# Substitutions in a nanobody against an archaeal leucine-rich repeat protein

The target is a leucine-rich repeat domain-containing protein from Archaea: MELVTYRGEQISKQEAYALWKIEEQINEVPEFIIEGHQVVRLNLANASLHDLKLLTPLTHLKKLHLRYTAVDDLSPLTPLTNLQELHLGGTSVSDISPLRELKQLRYLGLRYTYVSDVAPLKDLPHLELVDLVGTMVPKRDAKLDELRSKGVEVII

The starting binder is a nanobody, numbered sequentially rather than by an antibody scheme: QVQLVESGGGLVQPGGSLRLSCAASGSSGRLRKTGWYRQAPGEQRESVASMDAEGKAGYADSVKGRFTISRDNAKNTVALQMNSLKPEDTAVYYCHAIYRIDGRNLDYWGQGTQVTVSS

Structure prediction before any mutation:
């Protein structure tokens, strides 16, 4: 694995390049954590980020914070299959069908988004908590009871 | 300190229309999200319509096609046009806003305005 230096850290060349592209889009240094020279946590909350395709090389990500960014298309997240925590509150997300592919998810924050349909979450085997405060999901939606029956904590 | 004041509520017959308005004052921060919630007696507060800082709107399924949210940045107001009203729309309607102030995202709520749809 070829390593390069990005902002004082030794990171795999592919992931360092991705961080440089993200820095260019958001016009600031992204907040990240590495393990074994791989990016495992990325915090872009409140950043001027709109293109999630820039994140696709970061396949080792376990935790991703995107609160109050301008993101809405989640399809670029489908290759990030190691994600355990995803925080999308305050974004304009409405379609969470791509999250069906993220089988490692444990925590999902969706507060103050336009999400109205949680069906994509029904088969996520490790989901522990979903935050739906201020979404368009009806509080008496039967799909919420299905999630709860599988041990998912639903905050609404 | 941000204060939100709703107006425009009232009594209307089924099929009628109302326009709610929410005036914000005291804001020194950046508006991140704004919208309308409602609460019927004995029910929990539910989201009705919202709009982000870029003007993208979202609606609860129960009001799509009947309600329209709009914003006037010069007047620092947000409005909800409610058409084809039904008895099920009877509730107290609350203005909500999230502002980023000093690096924090803070929620603000109005005191509410009553909408009653009755024959």
């Amino acid at each position: 694995m070829e390593l390069v230096t990005y902002r004082g850290e030794q990171i795999s060349k592919q992931e360092a390049y991705a961080l440089w592209k993200i820095e260019e889009q958001i016009n600031e240094v992204p907040e990240f954590i590495i393990e074994g020279h791989q990016v495992v946590r990325l915090n872009l909350a409140n950043a001027s980020l709109h293109d999630l395709k820039l994140l696709t090389p970061l396949t080792h990500l376990k935790k991703l914070h995107l609160r109050y960014t301008a993101v809405d298309d989640l399809s670029p997240l489908t290759p990030l299959t190691n994600l355990q925590e995803l925080h999308l509150g305050g974004t304009s997300v409405s379609d969470i069908s791509p999250l069906r592919e993220l089988k490692q998810l444990r925590y999902l924050g969706l507060r103050y988004t336009y999400v109205s349909d949680v069906a994509p979450l029904k088969d996520l085997p490790h989901l522990e908590l979903v935050d739906l405060v201020g979404t368009m999901v009806p509080k008496r939606d039967a799909k919420l009871d299905e999630l709860r029956s599988k041990g998912v904590e639903v905050i609404i | 300190q941000v204060q939100l004041v709703e107006s425009g509520g009232g009594l209307v017959q089924p099929g009628g229309s109302l326009r709610l308005s929410c005036a914000a004052s005291g804001s020194s921060g950046r508006l991140r999200k704004t919208g309308w919630y409602r609460q019927a007696p004995g029910e929990q507060r539910e989201s009705v319509a919202s709009m982000d800082a870029e003007g993208k709107a979202g609606y609860a399924d129960s009001v799509k096609g009947r309600f329209t949210i709009s914003r006037d940045n010069a007047k620092n107001t947000v409005a909800l046009q409610m058409n084809s009203l039904k008895p099920e729309d009877t509730a107290v309607y609350y203005c909500h806003a999230i502002y980023r102030i000093d690096g924090r995202n803070l929620d603000y709520w109005g005191q509410g305005t009553q909408v009653t749809v009755s024959s």

All structures and binding effects described here are inferred by computation, and none has been measured.

Variant 1. The substitution Asn105→Lys falls in the binder's CDR3, where the asparagine hydrogen-bonds to target Asn46 and rests against target Tyr68. If the binder takes on this lysine, its predicted engagement with the target is severely impaired. No reliable bound arrangement emerges, so new contacts cannot be assigned. A short, neutral amide can both donate and accept hydrogen bonds, and a long, charged donor probably cannot stand in for it here. The starting design remains the running best.

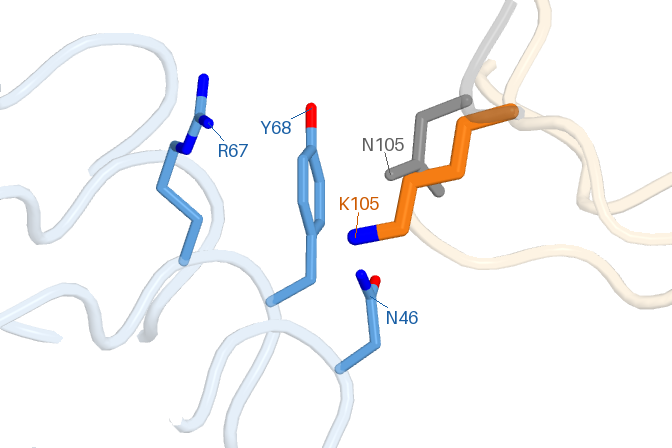
Asn105→Lys laid onto the earlier design's pose, with the old side chain in gray, the new one in orange, and target Asn46, Arg67 and Tyr68 in blue. The close-ups each come from a single predicted structure, whose polar contacts are dashed; the text counts only contacts that most of the models share.

Variant 2. Asp52→His alters a CDR2 residue that hydrogen-bonds to target Ser92 and, through its own backbone, to target Tyr114. Introducing the histidine keeps the predicted affinity about where it is. The new residue retains both bonds, adds one to the backbone of target Thr91, and lies against Thr91, Ser92 and Tyr114. The position apparently does not require a negative charge, although the contacts leave unexplained why the extra interactions bring no gain. Asp52 is kept.

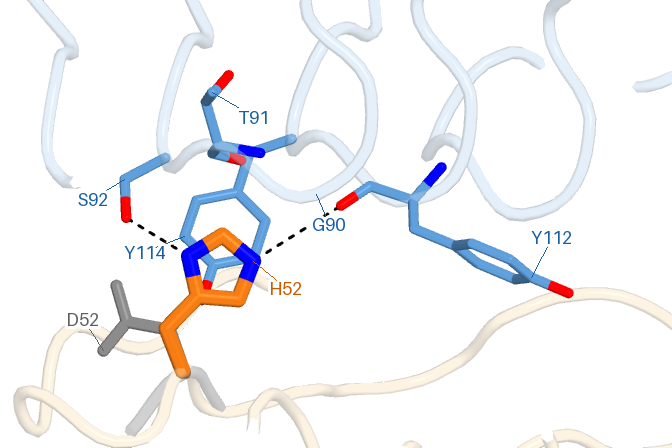
Asp52→His with target Gly90, Thr91, Ser92, Tyr112 and Tyr114.

Variant 3. Lys33→Arg exchanges one basic side chain for another in CDR1. The lysine lies against target Tyr112 and hydrogen-bonds to that residue's backbone and to target Tyr114. The computed reading is a probable large gain in affinity. Arginine keeps these contacts, adds hydrogen bonds to the backbone of target Gly90 and Thr91, and settles against Tyr114, while binder Lys56 gives up its bond to the backbone of target Ser92. The likely advantage is the flat guanidinium group, which spreads its donors widely enough to reach several carbonyls and fits well beside aromatic rings. This variant becomes the running best.

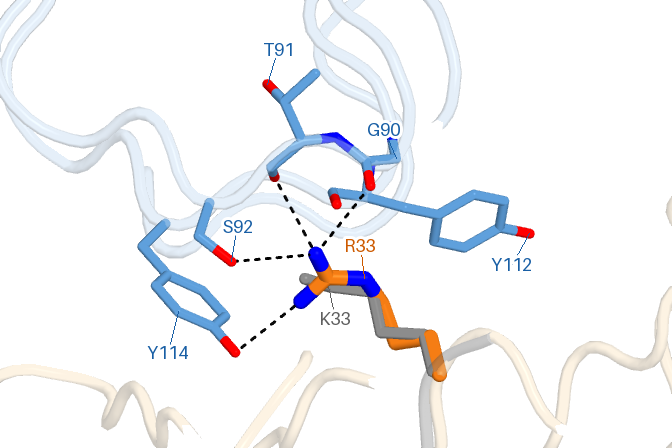
Lys33→Arg with target Gly90, Thr91, Ser92, Tyr112 and Tyr114.

Variant 4. Arg32→Phe changes the neighboring CDR1 residue, which hydrogen-bonds to target Asn46 and to the backbone of target Tyr68, and also leans on that tyrosine. Carrying phenylalanine, the binder is predicted to form a far weaker interaction than the running best does. The model cannot place it on the target with confidence. A phenyl ring could in principle pair with a tyrosine, but it has no hydrogen-bond donors, which suggests that the arginine's polar contacts matter. Arg32 stays.

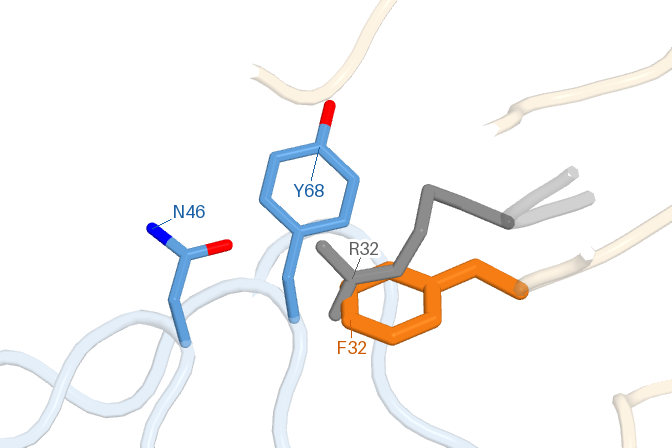
Arg32→Phe with target Asn46 and Tyr68.

Variant 5. Arg33→Ala replaces the CDR1 side chain that bonds to the target backbone at Gly90, Thr91 and Tyr112, bonds to Tyr114, and touches both tyrosines. Owing to this substitution, the complex is expected to weaken greatly. No dependable binding geometry is found. A methyl group offers neither the reach nor the donors of lysine or arginine, consistent with position 33 serving as a polar anchor. Arg33 is retained.

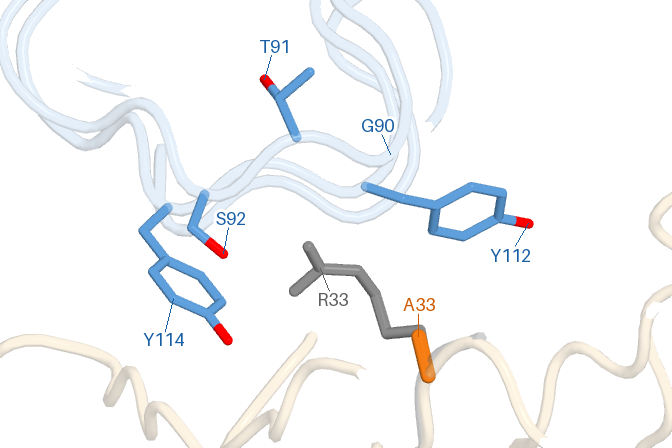
Arg33→Ala laid onto the earlier design's pose, with target Gly90, Thr91, Ser92, Tyr112 and Tyr114.

Variant 6. Asn105→Pro + Asp107→Glu changes two CDR3 residues. Asn105 bonds to target Asn46 and touches target Tyr68, while Asp107 bonds to and rests on target Tyr112. If the binder takes on both, its modelled engagement is sharply impaired. Pro105 still touches Tyr68 and Glu107 still bonds to Tyr112, though it no longer packs there. Target Asn46 loses its hydrogen bonds to both position 105 and binder Arg100. Proline, which lacks donors and constrains the backbone, is a plausible cause, but the two substitutions are not separated. Neither is kept from this variant.

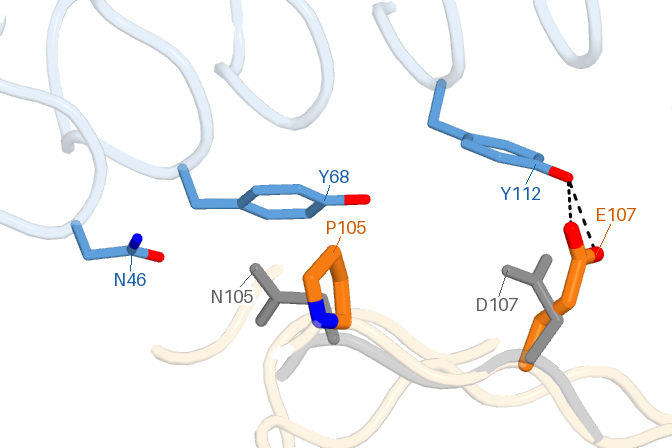
Asn105→Pro + Asp107→Glu with target Asn46, Tyr68 and Tyr112.

Variant 7. Met51→Tyr concerns a CDR2 residue that only grazes target Tyr114. Introducing the tyrosine raises the predicted affinity. The new residue has just as little contact with the target, and the differences appear among its neighbors. Binder Asp52 gains a further hydrogen bond to Tyr114 and packs against it, binder Glu54 meets target Ala70, and binder Lys56 ceases to rest on target Ser92. The effect therefore seems indirect, perhaps because the larger, stiffer side chain adjusts how CDR2 sits. Tyr51 joins Arg33 in the running best.

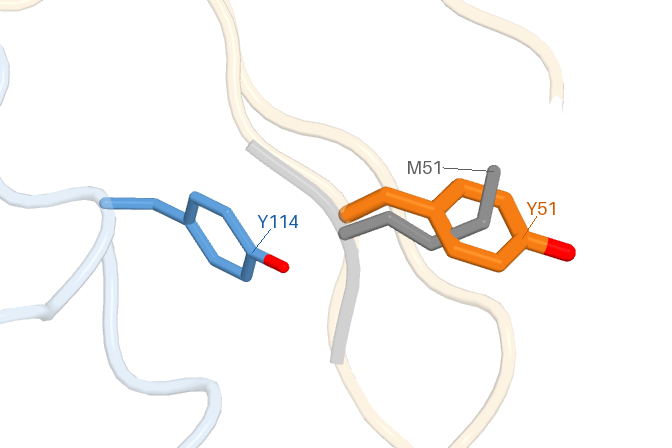
Met51→Tyr with target Tyr114.

Variant 8. Ser50→Asp + Asn105→Arg places a charge in each of two loops. Ser50 in CDR2 brushes target Tyr114 and Met136, and Asn105 in CDR3 engages target Asn46 and Tyr68. Carrying the pair, the binder forms a computed interaction much weaker than that of the running best. Its placement is too uncertain for contacts to be read. The result echoes that of Lys105 and may again reflect a poor fit for a long cation, but a carboxylate near Met136 could also be costly. Both substitutions are set aside.

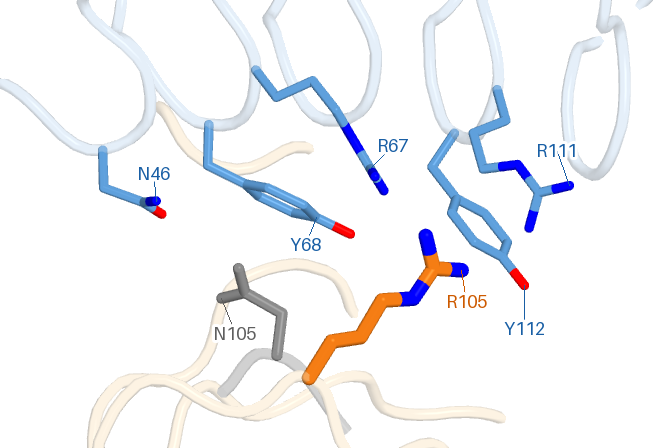
Asn105→Arg laid onto the earlier design's pose, with target Asn46, Arg67, Tyr68, Arg111 and Tyr112.

Variant 9. Lys56→His alters the CDR2 residue that forms a salt bridge with target Asp72. The lysine also lies along target Tyr114 and bonds to it through the binder's backbone. The prediction here is a probable large loss of affinity. Histidine keeps the backbone bond and finds a hydrogen bond to target Ser92, but the salt bridge and the packing against Tyr114 disappear. Being shorter and mostly uncharged at neutral pH, it is presumably a poor partner for Asp72. Lys56 remains.

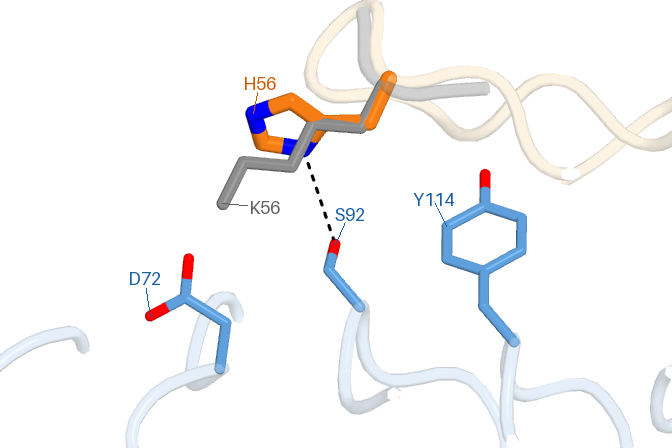
Lys56→His with target Asp72, Ser92 and Tyr114.

Variant 10. Lys56→His + Asn105→Pro changes both the CDR2 partner of target Asp72 and Tyr114 and a CDR3 partner of target Asn46 and Tyr68. Owing to the pair, the modelled complex weakens greatly, and no trustworthy arrangement of the chains is obtained. His56 is already unfavorable alone, so the proline's share cannot be judged, though it evidently offers no rescue. The running best is unchanged.

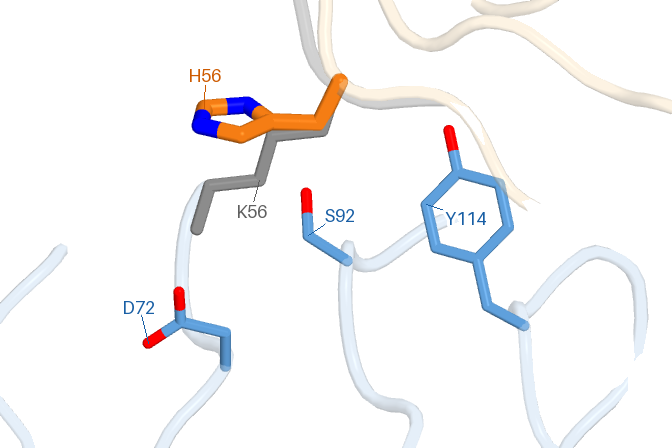
Lys56→His laid onto the earlier design's pose, with target Asp72, Ser92 and Tyr114.

Variant 11. Asn105→Pro + Asp107→Glu recurs, now in a binder containing Tyr51. Beforehand, Asn105 contacts target Asn46 and Tyr68, and Asp107 hydrogen-bonds to target Tyr112. If this binder takes on the pair, its engagement is expected to be heavily impaired. This time the bound geometry is itself unresolved. The gain in CDR2 apparently cannot offset a disturbance of CDR3, and the variant is dropped.

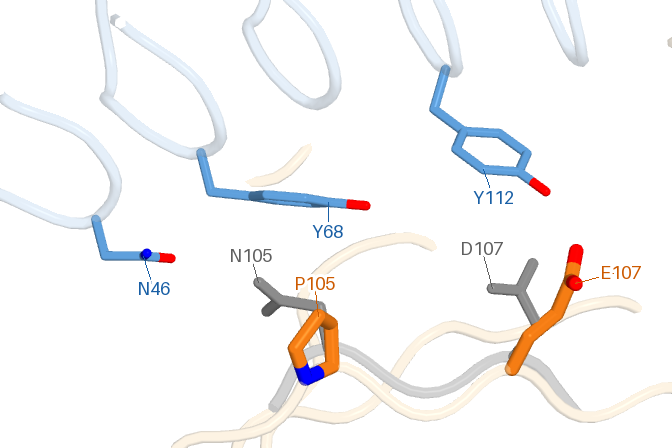
Asn105→Pro + Asp107→Glu laid onto the earlier design's pose, with target Asn46, Tyr68 and Tyr112.

Variant 12. Arg100→Thr replaces a CDR3 side chain that both hydrogen-bonds to target Asn46 and presses against it. Introducing the threonine lowers the predicted affinity by a wide margin. Thr100 scarcely reaches Asn46, and in CDR2 binder Asp52 loses a hydrogen bond to target Tyr114. Threonine can form hydrogen bonds too, so the likely shortfall is length. Arg100 is kept.

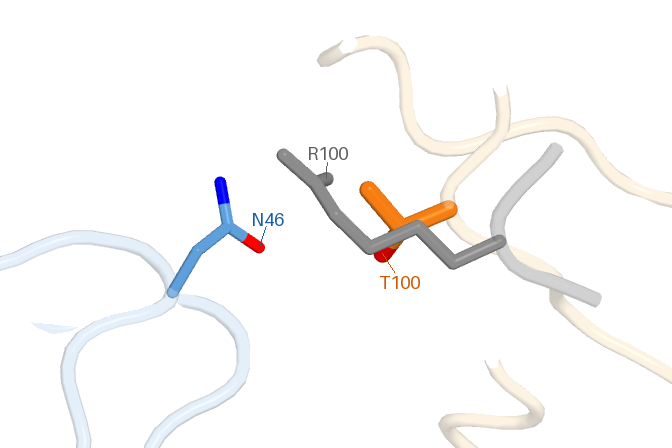
Arg100→Thr with target Asn46.

Variant 13. Thr34→Val + Asp107→Glu pairs a CDR1 position that has no persistent target contact with the CDR3 residue bonded to target Tyr112. Carrying both, the binder forms a predicted interaction stronger than that of the running best. Val34 likewise makes no lasting contact, while Glu107 keeps the hydrogen bond and also packs against Tyr112. The extra methylene may improve that fit, and valine may steady the binder's own fold, but neither is tested alone. Glutamate's acceptance here strengthens the suspicion that proline is the liability in variants 6 and 11. Both substitutions enter the running best.

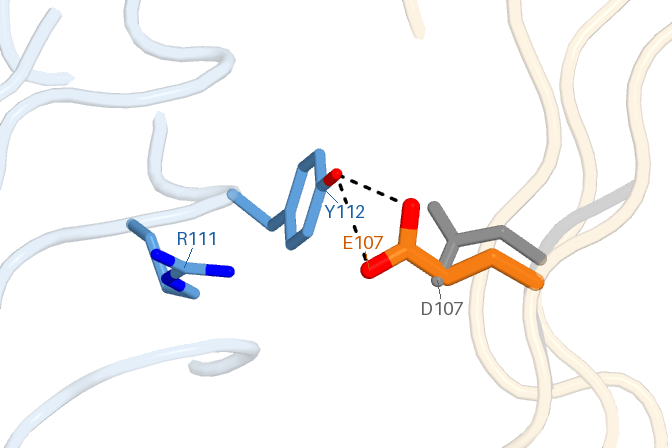
Asp107→Glu with target Arg111 and Tyr112.

Variant 14. Ser50→Asn puts an amide at the CDR2 position that lightly touches target Tyr114 and Met136. Owing to this substitution, the complex is predicted to weaken markedly. Asn50 makes a backbone hydrogen bond to Tyr114, and binder Tyr37 comes against target Tyr112. However, binder Arg32 loses its bond to target Asn46, and binder Arg33 loses those to Tyr114 and the backbone of target Thr91. The larger residue probably shifts the binder enough to loosen its CDR1 anchors. Ser50 stays.

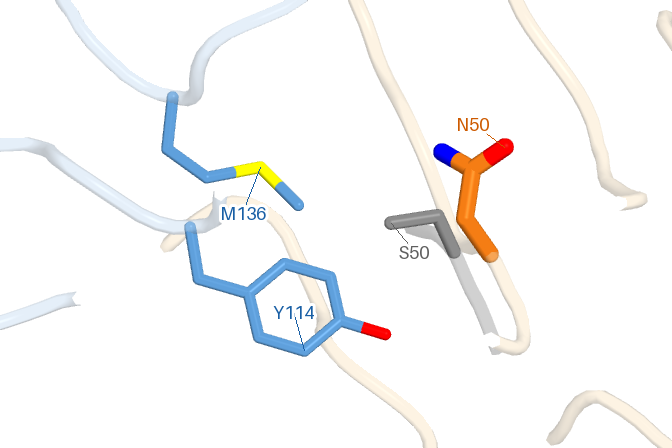
Ser50→Asn with target Tyr114 and Met136.

Variant 15. Ser50→Leu + Tyr51→Leu changes adjacent CDR2 residues, both in marginal contact with target Tyr114, and Ser50 also with target Met136. The computed verdict is a probable steep fall in affinity. Leu50 packs against both target residues, while Leu51 remains peripheral. Binder Tyr37 and Ser47 gain bonds to the target backbone at Gly134 and Thr135, respectively. Against this, hydrogen bonds are lost from binder Arg32 to target Asn46, from binder Arg33 to Tyr114, and from the backbone of binder Arg45 to target Lys139. The resemblance to variant 14 suggests that bulk at position 50 displaces more valuable contacts, though removing Tyr51 may contribute. Neither leucine is adopted.

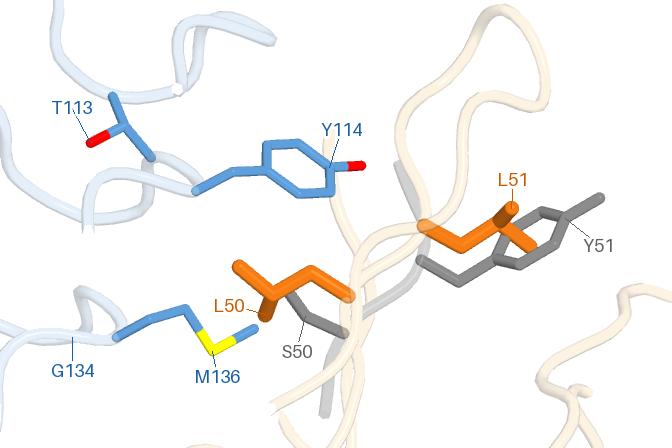
Ser50→Leu + Tyr51→Leu with target Thr113, Tyr114, Gly134 and Met136.

The best design overall is variant 13, which carries Lys33→Arg + Thr34→Val + Met51→Tyr + Asp107→Glu. It is predicted to bind far better than the starting design, and its interface is modelled with confidence.

Its sequence is: QVQLVESGGGLVQPGGSLRLSCAASGSSGRLRRVGWYRQAPGEQRESVASYDAEGKAGYADSVKGRFTISRDNAKNTVALQMNSLKPEDTAVYYCHAIYRIDGRNLEYWGQGTQVTVSS

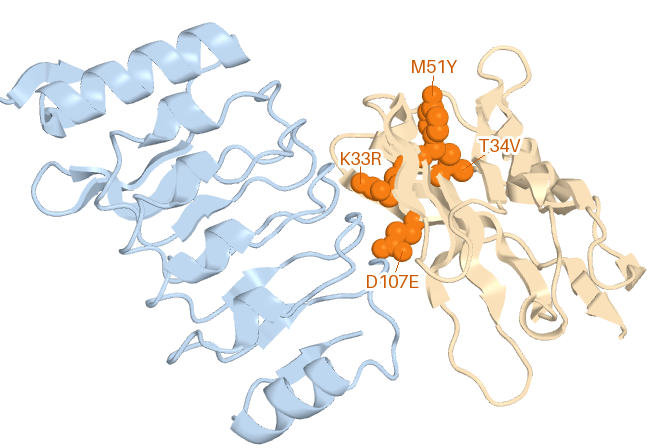
The whole final complex, with the target in pale blue, the binder in pale orange, and the side chains that differ from the start as orange spheres.

Against this target, the predictions favor a binder that meets the loops bearing Tyr68, Tyr112 and Tyr114 with side chains able both to pack and to hydrogen-bond. Arginine is preferred at binder position 33, where it reaches the target backbone beside Tyr112 and Tyr114. Target Asn46 and Tyr68 are best served by long donors at 32 and 100, both arginine, and a compact amide at 105. Target Asp72 calls for a cation with the reach of Lys56. An acidic residue at 107 bonds to target Tyr112, against which binder His96 and Ile98 also pack, although those two are untested.

The predictions also favor tyrosine at binder position 51 and the combination of Val34 with Glu107, and they accept either aspartate or histidine at 52. They disfavor shortening the basic anchors or replacing them with rings, placing a long cation or probably a proline at 105, and enlarging Ser50, where new contacts come at the expense of the CDR1 hydrogen bonds.